# Shaping a nanobody against a FeoA-like domain

The target is a ferrous iron transporter FeoA-like domain-containing protein from Phycisphaerae, possibly just one domain of it. The site combines helices bearing hydrophobic and charged side chains with neighbouring strands and loops.

Target sequence: MTLTSPTIEAECIPLTQLEERERAVVHVTDLNDDEREALSAMGLHEDASFELCQQGQPCIIQVEATRLGLSSEITSRIMVRRGSVCN

Starting nanobody: QVQLVESGGGLVQPGGSLRLSCVASGFSISDPSYYAMGWFRQAPGKEREGLSRIANGGGDSTSYSDSVKGRFTISRDNAKNTVYLQMNSLKPEDTAVYYCARFLLWGGGGYIGAYWGQGTQVTVSS

The predicted pose of the binder on its target:
Amino acid sequence: MTLTSPTIEAECIPLTQLEERERAVVHVTDLNDDEREALSAMGLHEDASFELCQQGQPCIIQVEATRLGLSSEITSRIMVRRGSVCN
Amino acid sequence: QVQLVESGGGLVQPGGSLRLSCVASGFSISDPSYYAMGWFRQAPGKEREGLSRIANGGGDSTSYSDSVKGRFTISRDNAKNTVYLQMNSLKPEDTAVYYCARFLLWGGGGYIGAYWGQGTQVTVSS
């Protein structure tokens, strides 16, 4: 059991495995520069937290006040970490 | 600031028609630097479904989901900065809230949509 460690990794999973209303943090992506810039402009940058609103096509996520609709081609290239204070 | 406002929904009988409007402000729908405009819908308790999109700029490239192809037509009026969805042969299954969206990206690698309005309710019921 570790507290406050900067090296603790929360569960790293594909975005497509989140459940509705679950919050997560972007971990790593295999997106091209244009895709990353578009998402970053809307607040979904590295380490940004977001809420999964609906799985599907599109997948709907909430980033602060903005709802984004992402196609499966995009979501399949996003890995996230579940962020929680459970340990 | 980008804003999209949907209108034109209502109650209609099966087999009827409606035309939805999406008025854009804060950007020009004819600007070739934007990718596309599109329509989505969401029925109660269901996932949001993409219906149609029309490329921004000089082309009239359109695409449709299988569920609406042949019945729905997307179009635009650049002078009014407005995108339309003409819905014909409406069915009870088309009952949903309809949303307009601006695509930030649209291509072979997928799409990213943003800037959704409050939507406009379409109810198809006898």

Numbering is sequential along each chain, and residues belong to the nanobody unless marked as the target's. All structures and outcomes here are computed predictions, with no laboratory measurement behind them.

## 1. N56S, L105G, G109R

Problem: What do N56S in CDR2 and L105G and G109R in CDR3 do to the starting design?

Solution: Predicted affinity falls. Originally, L105 rests on target D34, E35 and A38, the G109 backbone hydrogen-bonds to target R77, and N56 has no steady contact. The variant has no reliable pose, but removing leucine's side chain plausibly costs packing against the helix.

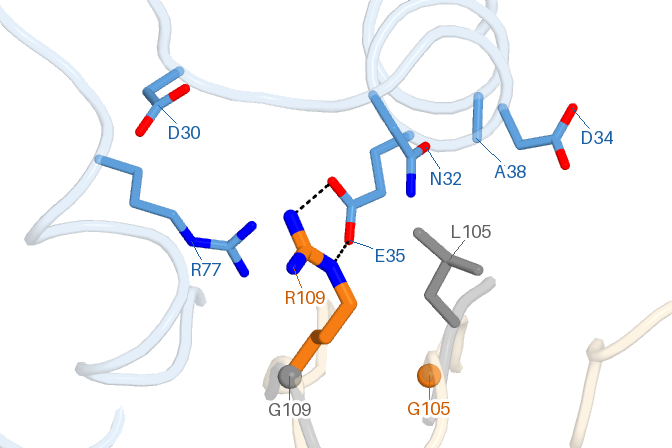
G109R and L105G, with old side chains gray and new ones orange, appear beside target D34, E35, A38 and R77 in blue. In every panel, a dashed line is a polar contact in that particular model; some don't hold up in repeat predictions, and the text doesn't count them.

## 2. G107R, G109R, G113A

Problem: What if three CDR3 glycines change through G107R, G109R and G113A?

Solution: The variant is predicted to diminish binding. G107 has no stable partner, while the backbones of G109 and G113 bond to target R77 and G69, respectively. The new placement is uncertain, so contacts cannot identify the cause.

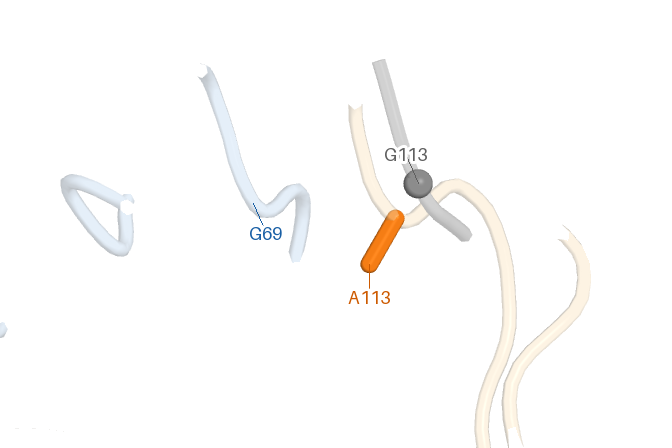
G113A is overlaid on the earlier pose beside target G69.

## 3. G110E, I112L, G113Y

Problem: How does the nanobody fare with G110E, I112L and G113Y?

Solution: Predicted affinity decreases. In the starting design, I112 sits among hydrophobic target residues L39, L70 and I74, and G110 grazes target S71, E73 and I74. No dependable pose emerges, but glutamate may repel target E73, and tyrosine may crowd the backbone bond at 113.

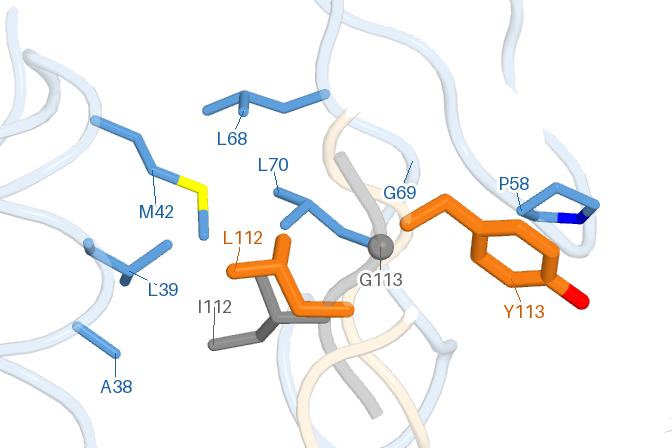
I112L and G113Y are shown with target L39, G69 and L70.

## 4. L105V, G109R, G110F

Problem: What follows from L105V, G109R and G110F?

Solution: Predicted affinity falls sharply, and the variant cannot be placed with confidence. Valine may not reach the target helix as L105 does, and phenylalanine may be too large where G110 skims the surface. Neither effect is separated from that of G109R.

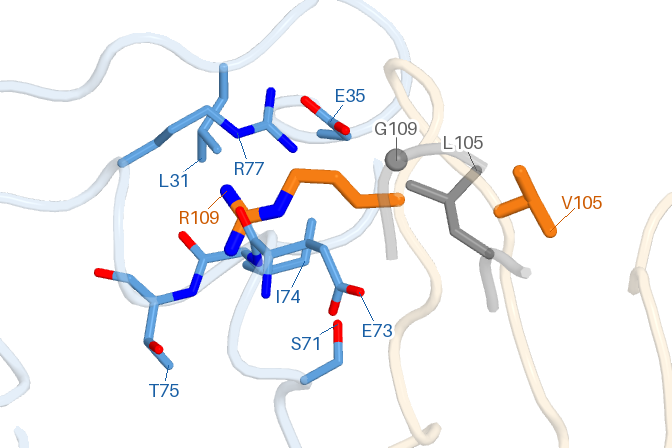
G109R and L105V are laid onto the earlier pose near target E35 and R77.

## 5. W106F, G109R, G113A

Problem: What happens with W106F, G109R and G113A?

Solution: Predicted affinity rises, making this the best design so far. Where W106 has no steady contact, F106 packs against target D34 and E35, taking over from L105. R109 forms a salt bridge with target E35, though it also lies near the positive target R77. A113 keeps the backbone bond to target G69.

The added charge pairing plausibly helps, but G109R and G113A also occur in variant 2, so their surroundings seem to matter. All three mutations carry forward.

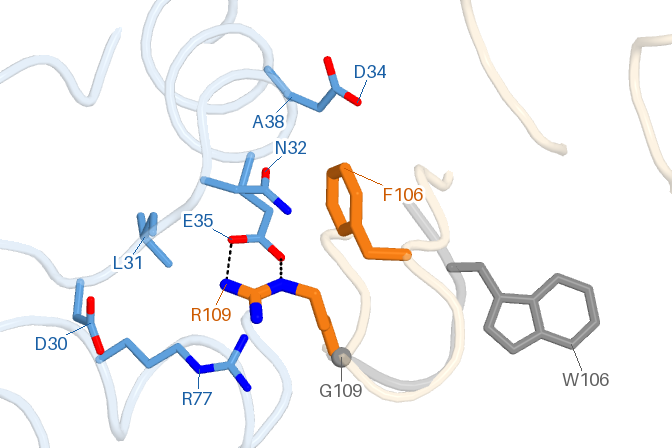
G109R and W106F are shown with target D34, E35 and R77.

## 6. G108S, I112T, Y115T

Problem: How does this new design respond to G108S, I112T and Y115T?

Solution: Predicted affinity decreases greatly. Beforehand, I112 contacts target L39, M42 and L70, while G108 and Y115 only brush target E73 and R67, respectively. The new pose is unresolved, but a smaller, polar threonine probably suits the hydrophobic patch less well than I112.

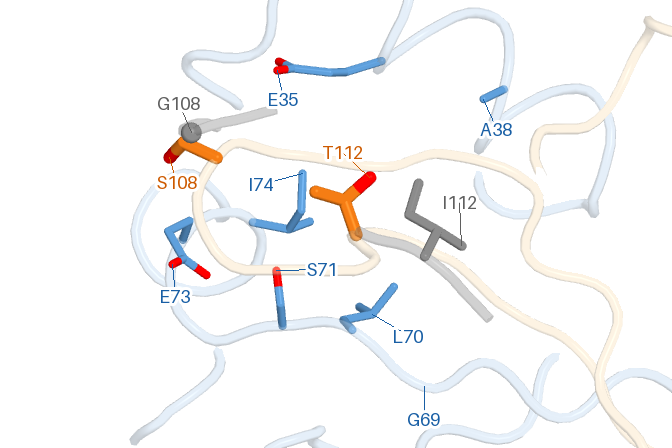
I112T and G108S are superimposed on the earlier pose near target L70, E73 and I74.

## 7. F106W, G110R, Y115W

Problem: What is the effect of the larger side chains in F106W, G110R and Y115W?

Solution: They are predicted to diminish binding substantially, leaving no trustworthy pose. Restoring tryptophan may sacrifice the packing of F106 on target D34 and E35. Arginine may also crowd the spot where G110 passes target S71, E73 and I74.

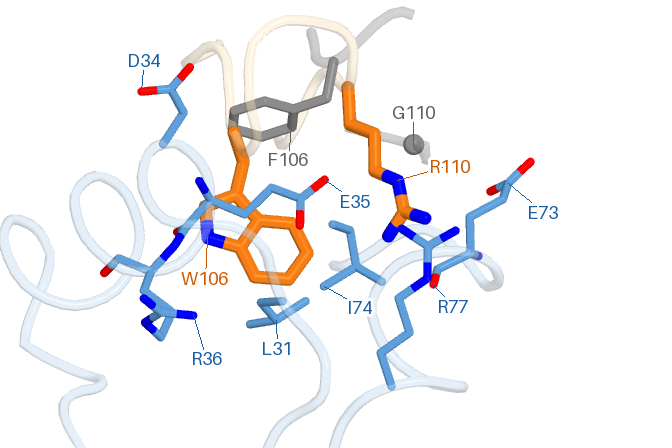
F106W and G110R are overlaid on the earlier pose with target D34, E35, E73 and I74.

## 8. Y111W, I112Q, Y115T

Problem: Where do Y111W, I112Q and Y115T lead?

Solution: Predicted affinity falls steeply. In the best design so far, Y111 lies against target P58 and S71 and hydrogen-bonds to the latter through its backbone. The variant's placement is unreliable, but a larger ring may disturb this fit while glutamine brings a polar amide to the hydrophobic patch.

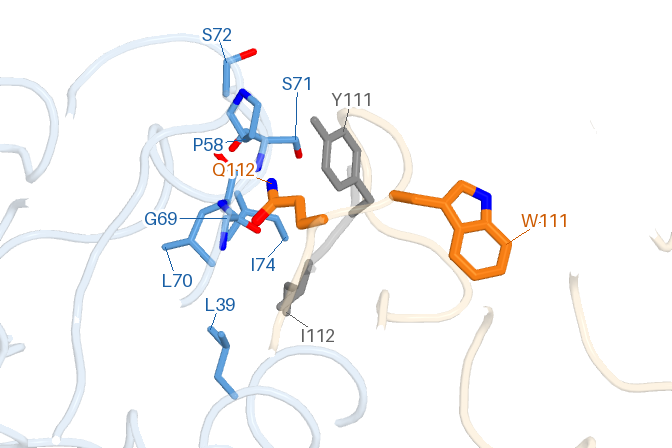
Y111W and I112Q are laid onto the earlier pose beside target L39, P58, L70 and S71.

## 9. F106K, Y111Q, A113Q

Problem: What comes of F106K, Y111Q and A113Q?

Solution: A large decrease in predicted affinity follows. Lysine could in principle pair with target D34 or E35, but no credible pose supports that. Losing two packed aromatic rings and enlarging the residue bonded to target G69 could each contribute.

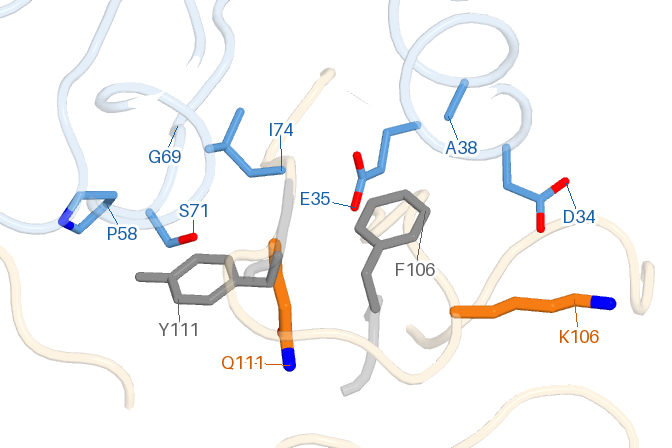
Y111Q and F106K appear on the earlier pose with target D34, E35, P58 and S71.

## 10. F106Y, Y111S, I112E

Problem: How do F106Y, Y111S and I112E affect the design?

Solution: Predicted affinity drops far below that of the best design so far, and the pose is uncertain. F106Y adds only a hydroxyl, but serine removes the ring that meets target P58. Glutamate would put a charge against target L39, M42 and L70, which is likely costly.

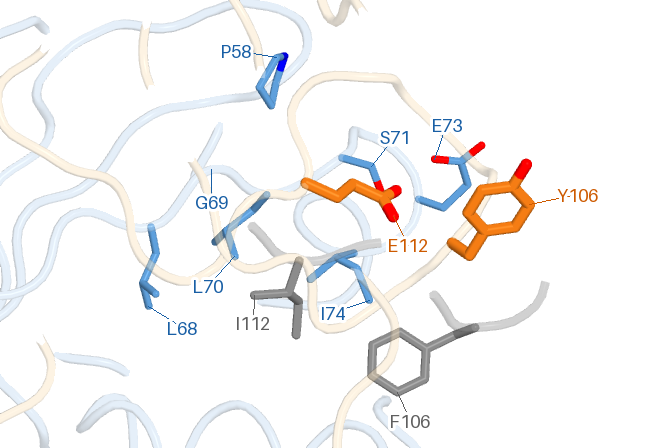
F106Y and I112E are overlaid on the earlier pose near target L68, L70 and I74.

## 11. G110R, A113R, A114Y

Problem: What do G110R, A113R and A114Y bring?

Solution: The combination is predicted to diminish binding greatly. The original residues are small and close to the target, with A113 bonded to target G69 and A114 touching target M42. Crowding is a reasonable inference, though there is no firm pose to confirm it.

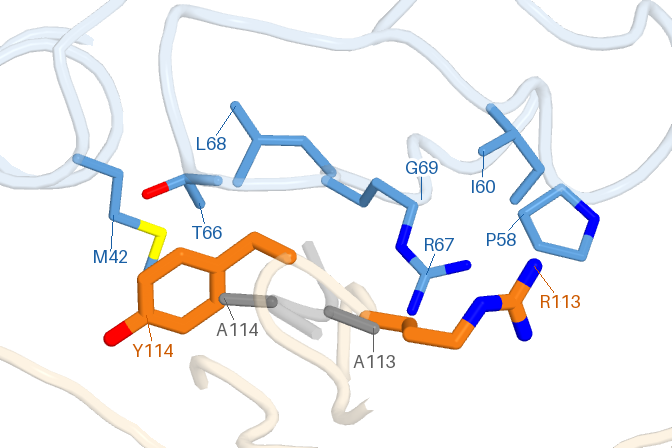
A114Y and A113R are superimposed on the earlier pose beside target M42, L68 and G69.

## 12. R102M, A113Y, Y115L

Problem: What results from R102M, A113Y and Y115L?

Solution: Predicted affinity decreases sharply, with no reliable placement. R102 has no lasting target contact, and Y115 only grazes target R67. As in variant 3, tyrosine at 113 may obstruct backbone pairing with target G69.

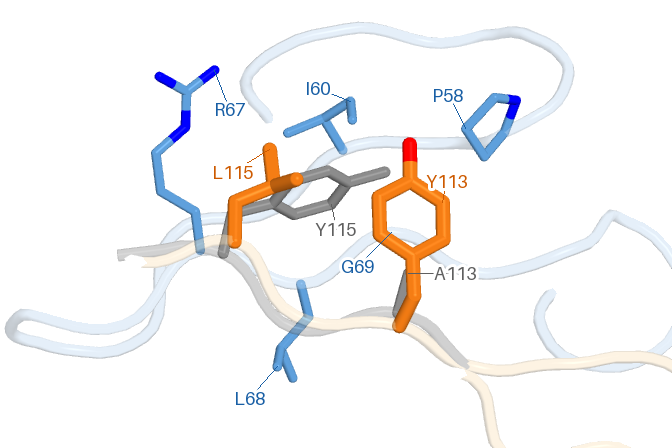
A113Y and Y115L are shown with target I60, R67 and G69.

## 13. A36G, A55S, N56S

Problem: What do A36G in CDR1 and A55S and N56S in CDR2 do?

Solution: Predicted affinity increases sharply, and all three join the best design so far. None of these positions steadily touches the target before or after. Elsewhere, L105 takes back target D34 and E35 from F106, and R109 loses its packing on target E35 but keeps the salt bridge.

These contacts do not explain so large a gain. The mutations may act indirectly, by changing how CDR3 is supported.

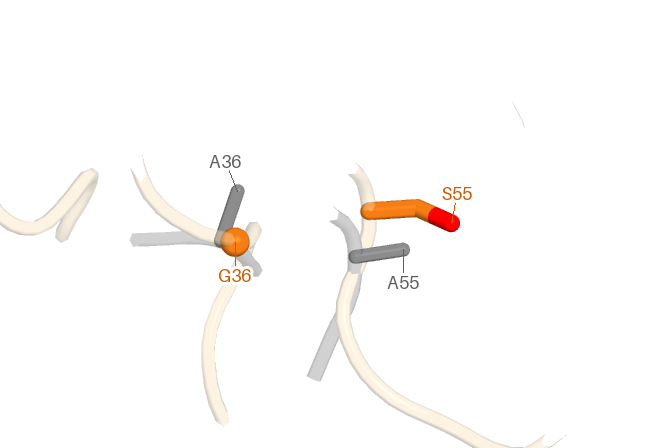
A36G and A55S are shown with no target residue near enough to draw.

## 14. L104A, L105K, Y115R

Problem: How does the updated design take L104A, L105K and Y115R?

Solution: Predicted affinity falls a long way. Before mutation, L104 meets target M42, and L105 meets target D34 and E35. Y115 now lies along target I60, L68 and G69 and pairs with the backbone of target R67. The variant's pose is unresolved, but alanine probably loses packing, and arginine may be repelled by target R67.

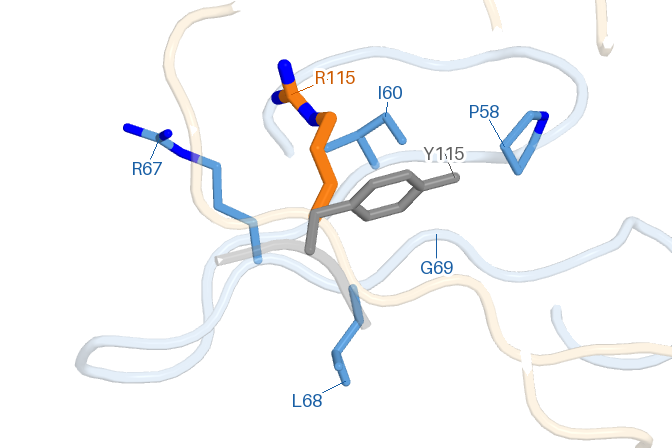
Y115R is shown with target I60, R67, L68 and G69.

## 15. Y35P, L104V, G108R

Problem: What happens when Y35P in CDR1 accompanies L104V and G108R?

Solution: This set is predicted to diminish binding severely, and it yields no dependable pose. Of the original residues, only L104 has a steady partner, target M42. Valine may fall short of it, while proline and arginine could alter loop shape.

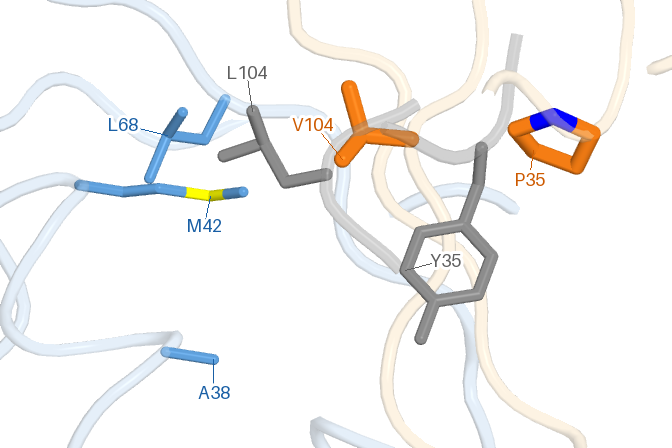
L104V and Y35P are shown with target A38, M42 and L68.

## 16. R109E, Y111L, I112W

Problem: What is the outcome of R109E, Y111L and I112W?

Solution: Predicted affinity decreases greatly, and the pose shifts. W112 takes over the contacts of Y111 with target P58 and S71, while L111 moves to target E35, E73 and I74. E109 lacks the salt bridge and merely brushes target E73, and A113 loses its bond to target G69.

The loop appears to slip by one residue. New hydrogen bonds from framework R48 to target Q54 and Q55 evidently do not compensate.

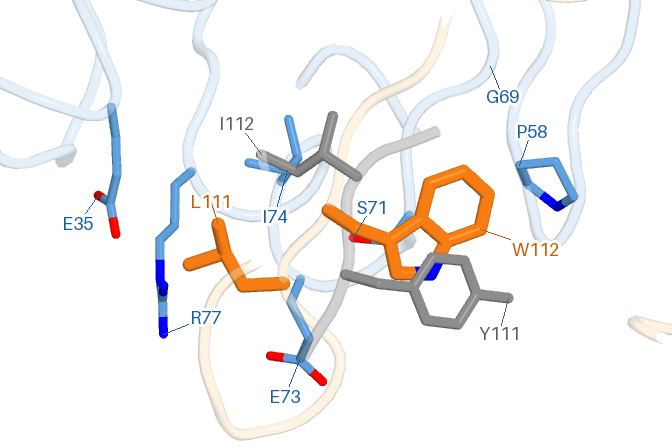
Y111L and I112W appear near target P58, S71, E73 and I74, with the old binder laid onto the new pose.

## 17. G36A, R109G, A113G

Problem: What if G36A, R109G and A113G restore three starting residues?

Solution: Predicted affinity falls heavily. G109 cannot form the salt bridge to target E35 and only grazes target S71 and E73. G113 retains the backbone bond, and position 36 still has no steady contact. L105 leaves target D34 and E35, while F106 gains target E35, and I112 and A114 gain target M42. The lost charge pair may matter, but its share is not isolated.

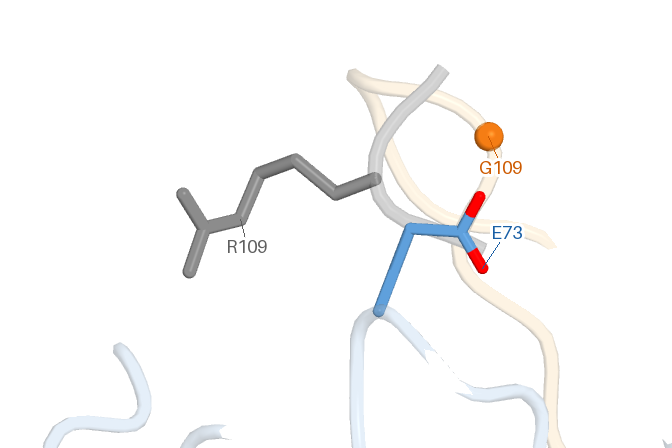
R109G is shown near target E73, with the old binder overlaid on the new pose.

## 18. L105P, I112Y, Y115F

Problem: How do L105P, I112Y and Y115F fare?

Solution: There is a large fall in predicted affinity, and no convincing pose. Tyrosine may be too big for the place I112 fills among target L39, L70 and I74. Proline may bend the loop beside target D34 and E35, while Y115F removes only a hydroxyl.

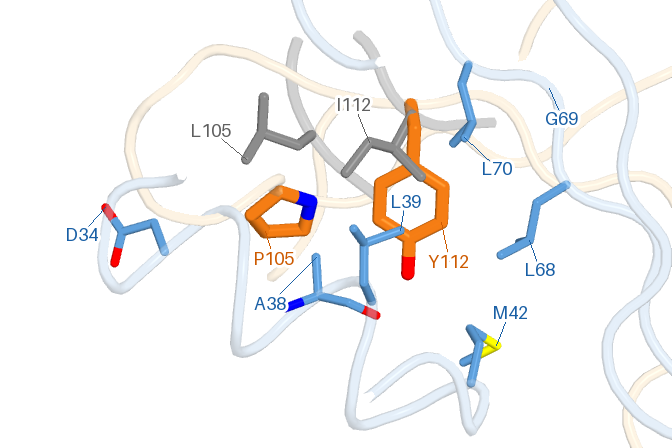
I112Y and L105P are laid onto the earlier pose with target D34, L39 and L70.

## 19. P32S, S61T, F103I

Problem: What do P32S, S61T and F103I, one in each CDR, produce?

Solution: Predicted affinity decreases. None of these positions has a steady target contact in either design, so the contacts leave the result unexplained.

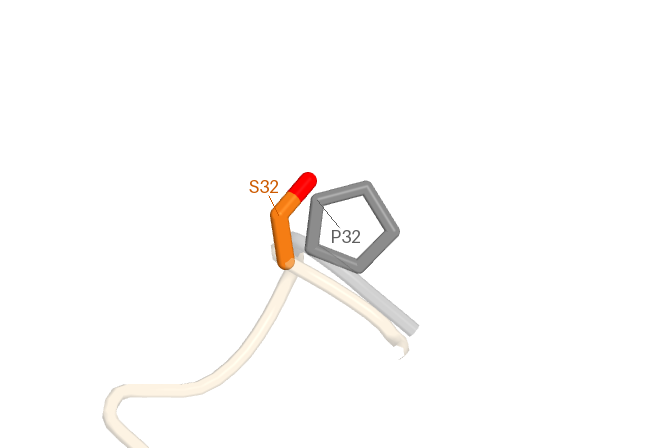
P32S is shown with no target residue within drawing range.

## The resulting design

The best design overall is variant 13, which carries A36G, A55S, N56S, W106F, G109R and G113A. Its predicted affinity is far above that of the start, and its interface is modelled with confidence.

Final sequence: QVQLVESGGGLVQPGGSLRLSCVASGFSISDPSYYGMGWFRQAPGKEREGLSRISSGGGDSTSYSDSVKGRFTISRDNAKNTVYLQMNSLKPEDTAVYYCARFLLFGGRGYIAAYWGQGTQVTVSS

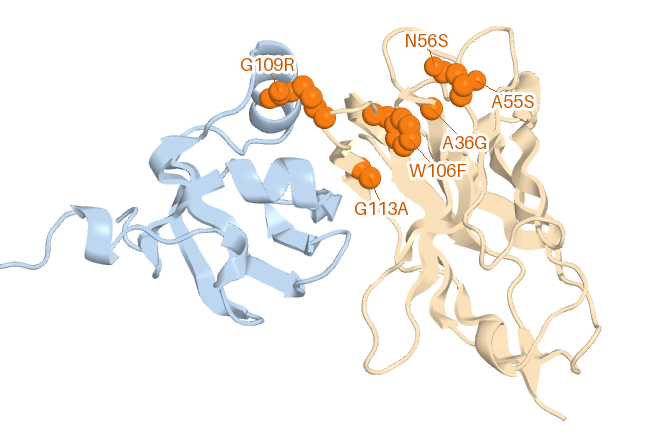
The final complex shows the target in pale blue and the binder in pale orange, with side chains that differ from the start as orange spheres.

## What this target wants from a binder

The predictions favor a CDR3 whose backbone pairs with the target's: Y111 with target S71, A113 with target G69, and Y115 with target R67. Because mutations come in groups, side-chain preferences are inferences. They point to tyrosines at 111 and 115 against target P58 and I60, isoleucine at 112 among target L39, L70 and I74, and small residues at 110 and 113.

On the helical side, the favored design places L104 on target M42, L105 on target D34 and E35, and a positive R109 opposite target E35. The framework also contributes, with F40 on target P58, Q42 bonded to target Q54, E47 at target G56 and Q57, and R48 on target I60. Away from the interface, G36, S55 and S56 are favored as a set.

The predictions disfavor combinations that put bulk at 110 or 113, place polar or aromatic residues at 112, shorten the leucines at 104 and 105, or replace the tyrosines at 111 and 115.